Side-chain replacements in a nanobody designed against a EutP/PduV family protein

The target was a EutP/PduV family GTP-binding protein from Enterococcaceae.

Target sequence: MKKRILIVGPNQKHNILIAEAIEHTNRPIRKVANISYTDETIIVPSAYLESPWMHKHIISLQQNASKVLFLVPIPSSKKTYPPNFAHVLRVPVIGVAIYETKENRIAQQQMAKKILEEIGCTTQQVFLDLDNEEIRVFAEKIR

Starting nanobody, numbered sequentially along its chain: QVQLQESGGGLVQAGGSLRLSCAASGNIFSRITIGWYRQAPGKEREFVAAIRSDGSTNYADSVKGRFTISRDNAKNTVYLQMNSLKPEDTAVYYCASLALNYWGQGTQVTVSS

Here is the predicted structure of the unmutated complex.
């Protein structure tokens, strides 16, 4: 049985967007307050990152996943992950920076790399625009 | 799975022009953003230009008005037209997809004064 991809991030709209691309479906995934299971994904509510108590649930869930995506919006105005959080997980973690604007990509890429390093995502880094075709290509690659 | 290959580098006098090409293998080329990056000796790699799947473009301030990025989806190729070249443009130029973490091998551009 193929394990699901665990999706974690501080912006629930981004979490759902990535999950929908992975699912290869036109049906919208509904926003709910609890952990959601789809055919290919496990979606952690963005509020879980806001509470250190809830971080333990993320660590428990990753054991049921083939890989984990840590989504990071760029620019980011506040820290939402514990330092080195990716290092406490035992499955592969992909750091996914999501550019919300078309601003200067060099400055945004330097910021994104620094944030990903702080949360422990140093070996697998991905930098996505909010461009539906690019997101779908990424989703196809990681399924 | 996807491979990127740069070509068109070389030696040119200041004020001259070069056109770089970035050829991609595979059928996903038209769906992704391709960017050009450059690295001069002893310096960090820097952004030059990018073109998105919808054709929109973005440029570093240092090249605006001189460089033009374009794409030909039928040929799976992205071009960087570099006009009014300066010695400061001397670098190895790379094309890349950041989303897929694919990088070409690089092509040397040398601008002599």
């Amino acid at each position: 049985m193929k394990k699901r991809i665990l999706i974690v991030g501080p912006n629930q709209k981004h979490n759902i967007l990535i999950a929908e691309a992975i699912e290869h479906t036109n049906r919208p995934i509904r926003k709910v307050a609890n952990i959601s299971y789809t055919d290919e994904t496990i979606i952690v509510p963005s509020a879980y990152l806001e509470s250190p108590w809830m971080h333990k649930h993320i660590i428990s869930l990753q054991q049921n996943a083939s890989k984990v995506l840590f989504l990071v919006p760029i620019p980011s105005s506040k820290k939402t992950y514990p330092p080195n959080f990716a290092h406490v997980l035992r499955v592969p973690v992909i750091g996914v920076a999501i550019y919300e604007t078309k601003e200067n990509r060099i400055a945004q890429q330097q910021m994104a790399k620094k944030i990903l390093e702080e949360i422990g995502c140093t070996t697998q880094q991905v930098f996505l625009d909010l461009d539906n075709e690019e997101i779908r290509v990424f989703a196809e690659k990681i399924r | 799975q996807v491979q990127l290959q740069e070509s068109g580098g070389g030696l040119v006098q200041a004020g001259g022009s070069l056109r770089l090409s970035c050829a991609a293998s595979g059928n996903i080329f038209s769906r992704i953003t391709i960017g050009w990056y450059r690295q001069a000796p002893g310096k960090e790699r820097e952004f030059v230009a990018a073109i998105r799947s919808d054709g929109s473009t973005n440029y570093a301030d240092s090249v605006k008005g001189r460089f033009t990025i374009s794409r030909d989806n039928a040929k799976n190729t992205v071009y960087l037209q570099m006009n009014s070249l300066k010695p400061e443009d001397t670098a190895v130029y790379y094309c890349a997809s950041l989303a897929l973490n694919y990088w070409g091998q690089g092509t040397q551009v040398t601008v002599s004064s």

Nothing was measured at the bench: every structure and outcome described here is a computed prediction.

The first variant carried I32W in the binder's CDR1, and the modelled interface deteriorated relative to the starting design, which remained the baseline. I32 had rested against target V137, whereas the tryptophan variant could not be placed reliably on the target. The indole ring may have been too large for a space that accommodated isoleucine.

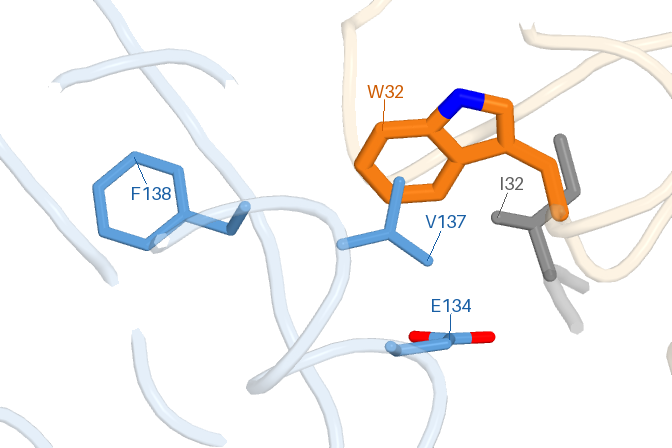
I32W near target E134, V137 and F138, with the old side chain in gray, the new one in orange and target residues in blue. In every panel, a dashed line is a polar contact in that particular model; a bond that most other predictions lack is treated as absent in the text.

With I32R at the same position, the modelled interface also deteriorated. The nonpolar contact with target V137 gave way to an uncertain binding arrangement. A long, charged side chain was probably a poor substitute for a compact hydrocarbon beside valine.

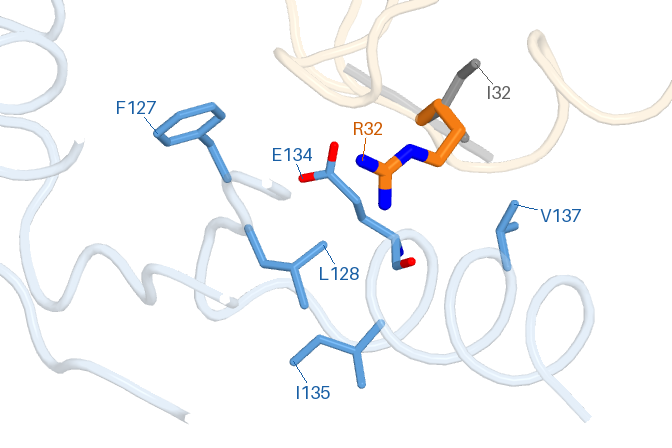
I32R laid onto the baseline pose, with target F127, L128, E134, I135 and V137.

The neighbouring CDR1 replacement R31Y caused the modelled interface to deteriorate. R31 had formed salt bridges with target E133 and E140 while lying against E133 and V137. Tyrosine can cover nonpolar surface but has no positive charge, which may explain why no dependable pose emerged.

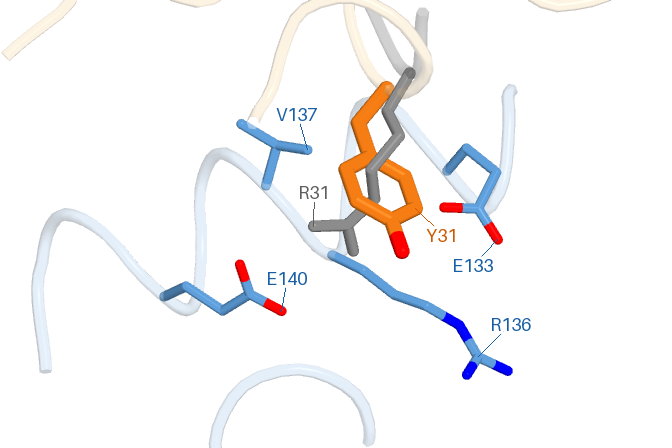
R31Y laid onto the baseline pose, with target E133, R136, V137 and E140.

In CDR3, L98V led to a deterioration of the modelled interface. Leucine had contacted the ring of target F127, and with valine the binder's position became uncertain. Valine is shorter and branches closer to the backbone, so it may have lacked the necessary reach.

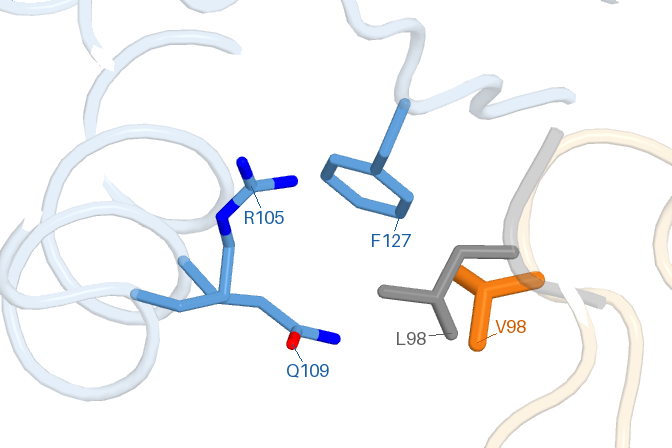
L98V with target R105, Q109 and F127.

Further along CDR3 came L100E, and the modelled interface deteriorated. L100 had touched target V137, with its backbone hydrogen-bonded to target K141. Although glutamate could in principle pair with that lysine, no convincing complex was predicted, suggesting that the site favored nonpolar contact over an added negative charge.

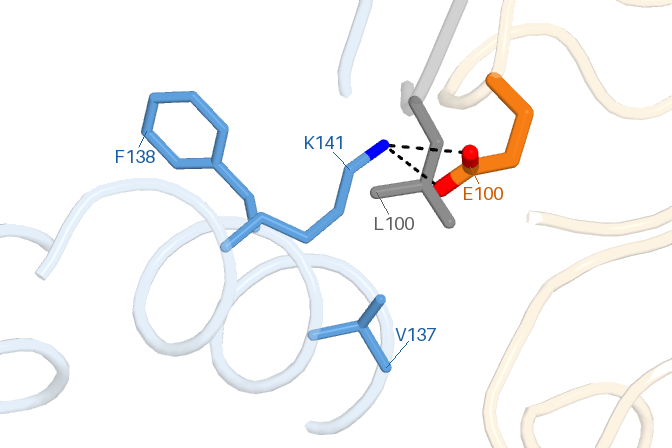
L100E with target V137, F138 and K141.

When the binder received L98A, the modelled interface deteriorated again. Alanine removed most of the side chain that had met target F127, and the pose was left in doubt. Together with the valine result, this suggested that nonpolar character was insufficient here without leucine's length.

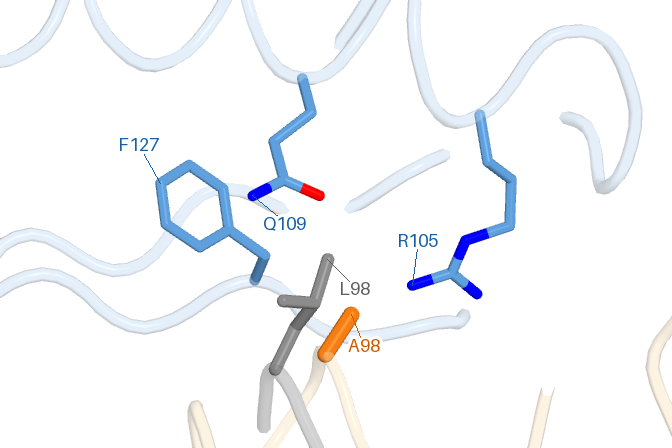
L98A with target R105, Q109 and F127.

The CDR2 replacement S53Y improved the modelled interface and entered the baseline. Serine had made a hydrogen bond to target D131. Tyrosine also made one, and additionally lay against target D131 and E133. Elsewhere, binder I28 and I32 lost their contacts with target V137. The broader surface of the ring, still tipped with a hydroxyl suited to an acidic patch, apparently outweighed those losses.

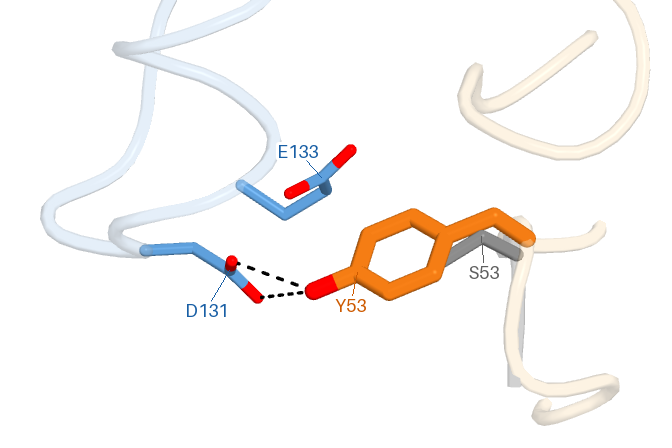
S53Y with target D131 and E133, the previous binder laid onto the new pose.

On this baseline, N101T in CDR3 made the modelled interface deteriorate sharply. Asparagine had hydrogen-bonded to the backbone of target T123 and touched target Q125, but the threonine variant had no trustworthy placement. Threonine holds its polar group closer to the main chain and may have been unable to span the gap.

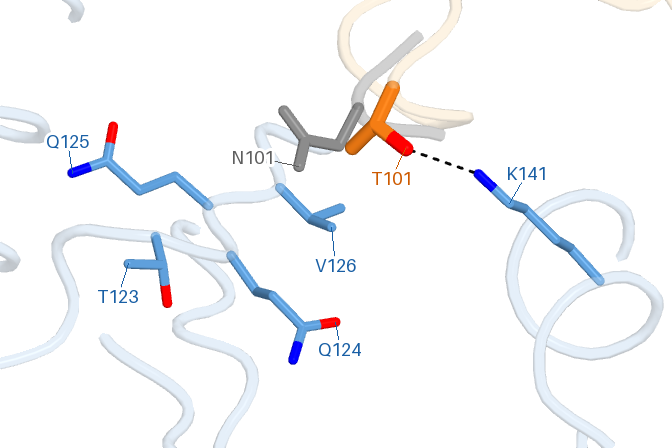
N101T with target T123, Q124, Q125, V126 and K141.

N58Y, in CDR2, left the modelled interface essentially unchanged. Asparagine had only grazed target I106, and tyrosine made fuller contact with it. The added contact brought no evident benefit, for reasons the structure did not reveal, and the replacement was not carried forward.

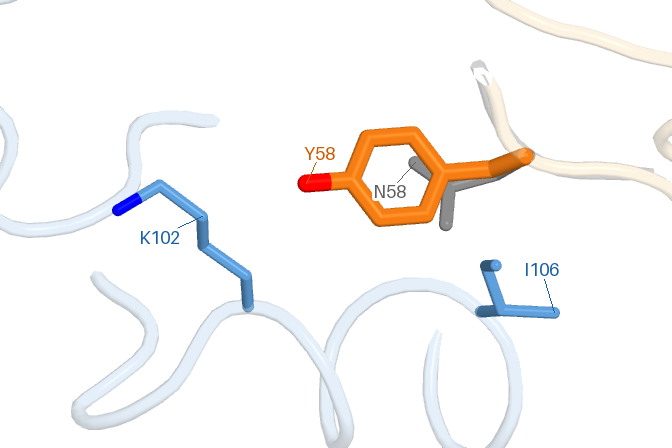
N58Y with target K102 and I106.

Back in CDR3, N101Y produced a large deterioration in the modelled interface. The asparagine's contacts with target T123 and Q125 again gave way to an unreliable pose. Since both a small and a large hydroxyl-bearing residue fared badly, the particular geometry of the amide probably mattered.

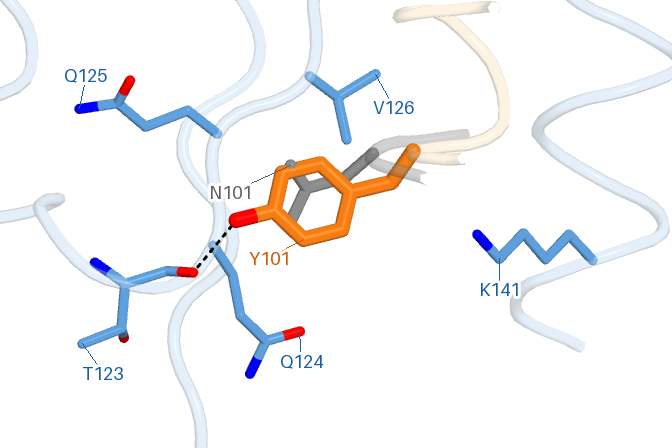
N101Y with target T123, Q124, Q125, V126 and K141.

With L100F in CDR3, the modelled interface improved, and this replacement joined S53Y in the baseline. Leucine had contacted target V137 and K141; phenylalanine kept both and also reached V126 and F138. The larger ring plausibly filled this mostly hydrophobic patch between strand and helix more completely.

The binder also shifted. Its I28 regained target V137, the backbone of its T33 bonded to target E134, and its L98 met target R105. In exchange, binder F47 left target I106, binder Y53 lost its hydrogen bond to target D131, and a backbone bond between binder L98 and target F127 disappeared. The gain may therefore have reflected the whole rearrangement as well as the ring itself.

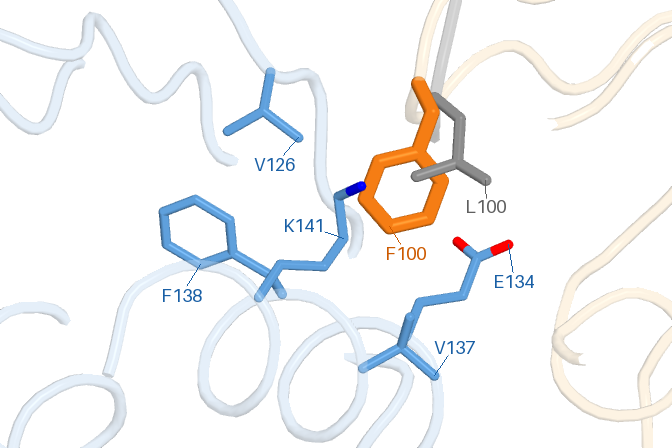
L100F with target V126, E134, V137, F138 and K141, the previous binder laid onto the new pose.

L98V was then tried on the shifted baseline, where the modelled interface deteriorated. Here leucine lay against target R105, I106 and Q109, with a backbone hydrogen bond to Q109. Valine retained only a packing contact with Q109, supporting the inference that this position needed a longer side chain.

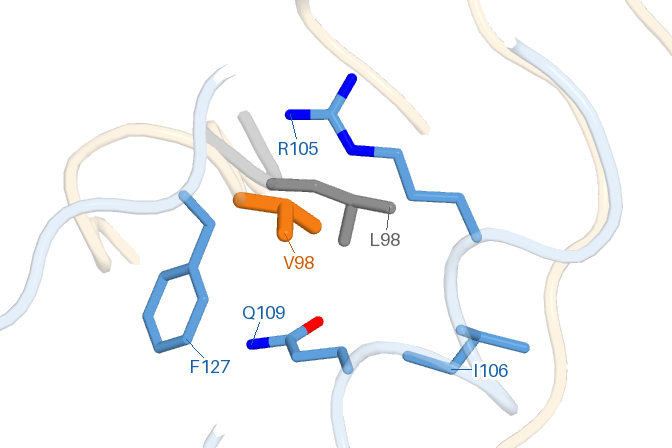
L98V with target R105, I106, Q109 and F127.

After the CDR1 replacement R31M, the modelled interface deteriorated markedly. Methionine resembles the long, flexible stem of arginine but cannot reproduce its salt bridges to target E133 and E140. The variant could not be positioned with confidence, which pointed to charge as the missing feature.

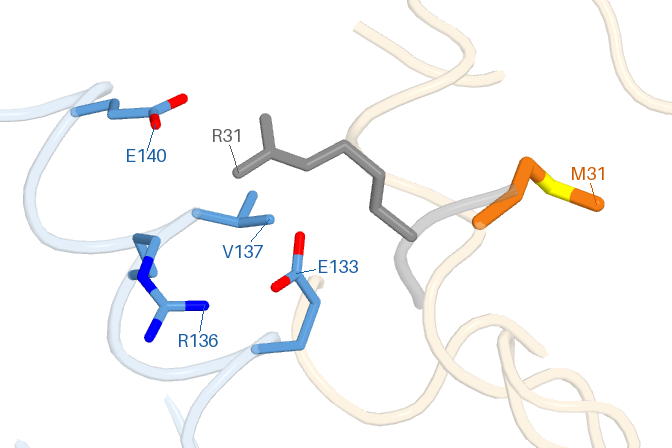
R31M laid onto the baseline pose, with target E133, R136, V137 and E140.

R31T likewise brought a large deterioration of the modelled interface. A short, neutral side chain replaced the arginine that had bridged target E133 and E140, and the pose was again uncertain. Aromatic, aliphatic and small polar substitutes had now all fallen short, consistent with a need for positive charge.

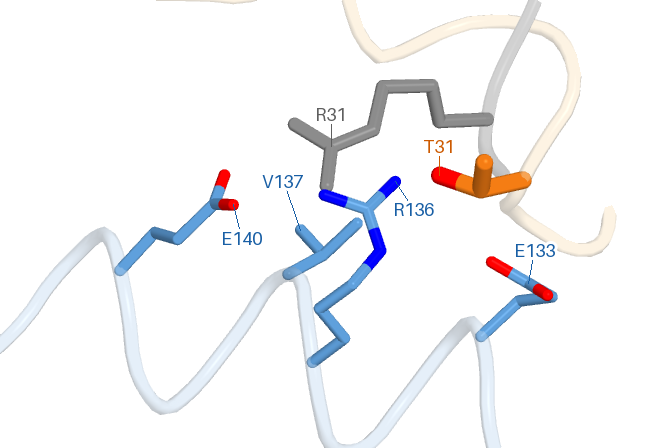
R31T with target E133, R136, V137 and E140.

Next door, I32F made the modelled interface deteriorate severely. In this baseline isoleucine only brushed target E134, so its direct contacts did not explain why the variant lacked a reliable pose. Tryptophan, arginine and phenylalanine are all larger than isoleucine, and each may have crowded the interface or disturbed the shape of CDR1.

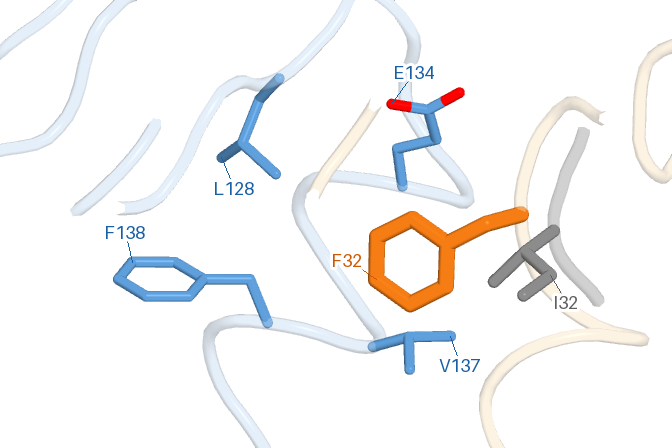
I32F with target L128, E134, V137 and F138.

The CDR3 replacement A99S improved the modelled interface and was retained. Alanine had formed a main-chain hydrogen bond with the backbone of target F127. Serine preserved it and added hydrogen bonds to the F127 backbone and to target E134. Its hydroxyl appeared small enough to reach these polar partners without disrupting the pairing with the target strand.

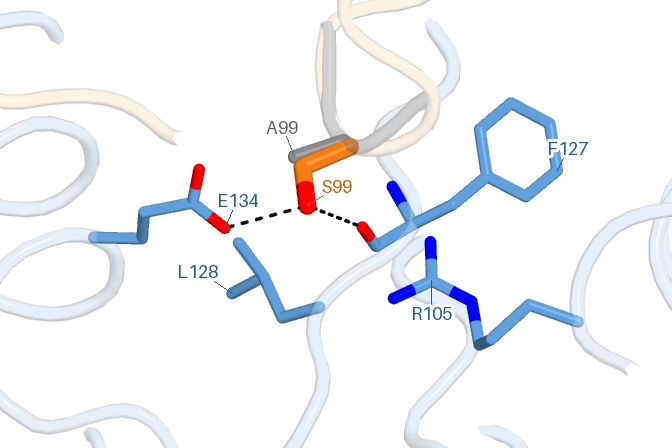
A99S with target R105, F127, L128 and E134.

The best design overall thus combined S53Y, L100F and A99S. Its modelled interface was greatly improved over that of the starting nanobody, although it was predicted with only moderate confidence.

Final nanobody: QVQLQESGGGLVQAGGSLRLSCAASGNIFSRITIGWYRQAPGKEREFVAAIRYDGSTNYADSVKGRFTISRDNAKNTVYLQMNSLKPEDTAVYYCASLSFNYWGQGTQVTVSS

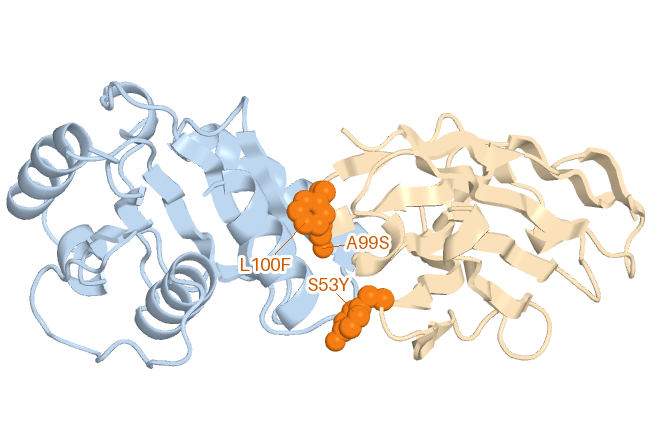
The whole final complex, with the target in pale blue, the binder in pale orange and the side chains introduced by S53Y, A99S and L100F as orange spheres.

Taken together, the predictions favored a binder whose CDR3 paired with the target strand at F127 and covered the surfaces on either side. That meant leucine at binder position 98 to reach target R105 and I106, a small hydrogen-bonding residue at 99 for target F127 and E134, and an aromatic ring at 100 against target V126, V137 and F138. Asparagine was preferred at binder position 101, although it was tested only before the pose shifted and ended up against target F127. Around the target's acidic residues, the predictions favored arginine at binder position 31 to pair with target E133 and E140, and tyrosine at 53 to lie against target E133.

The changes they disfavored in the binder were removing the charge at 31, enlarging I32, shortening L98, placing an acid at 100, and exchanging the amide at 101 for threonine or tyrosine. Extra contact from binder position 58 offered no predicted advantage.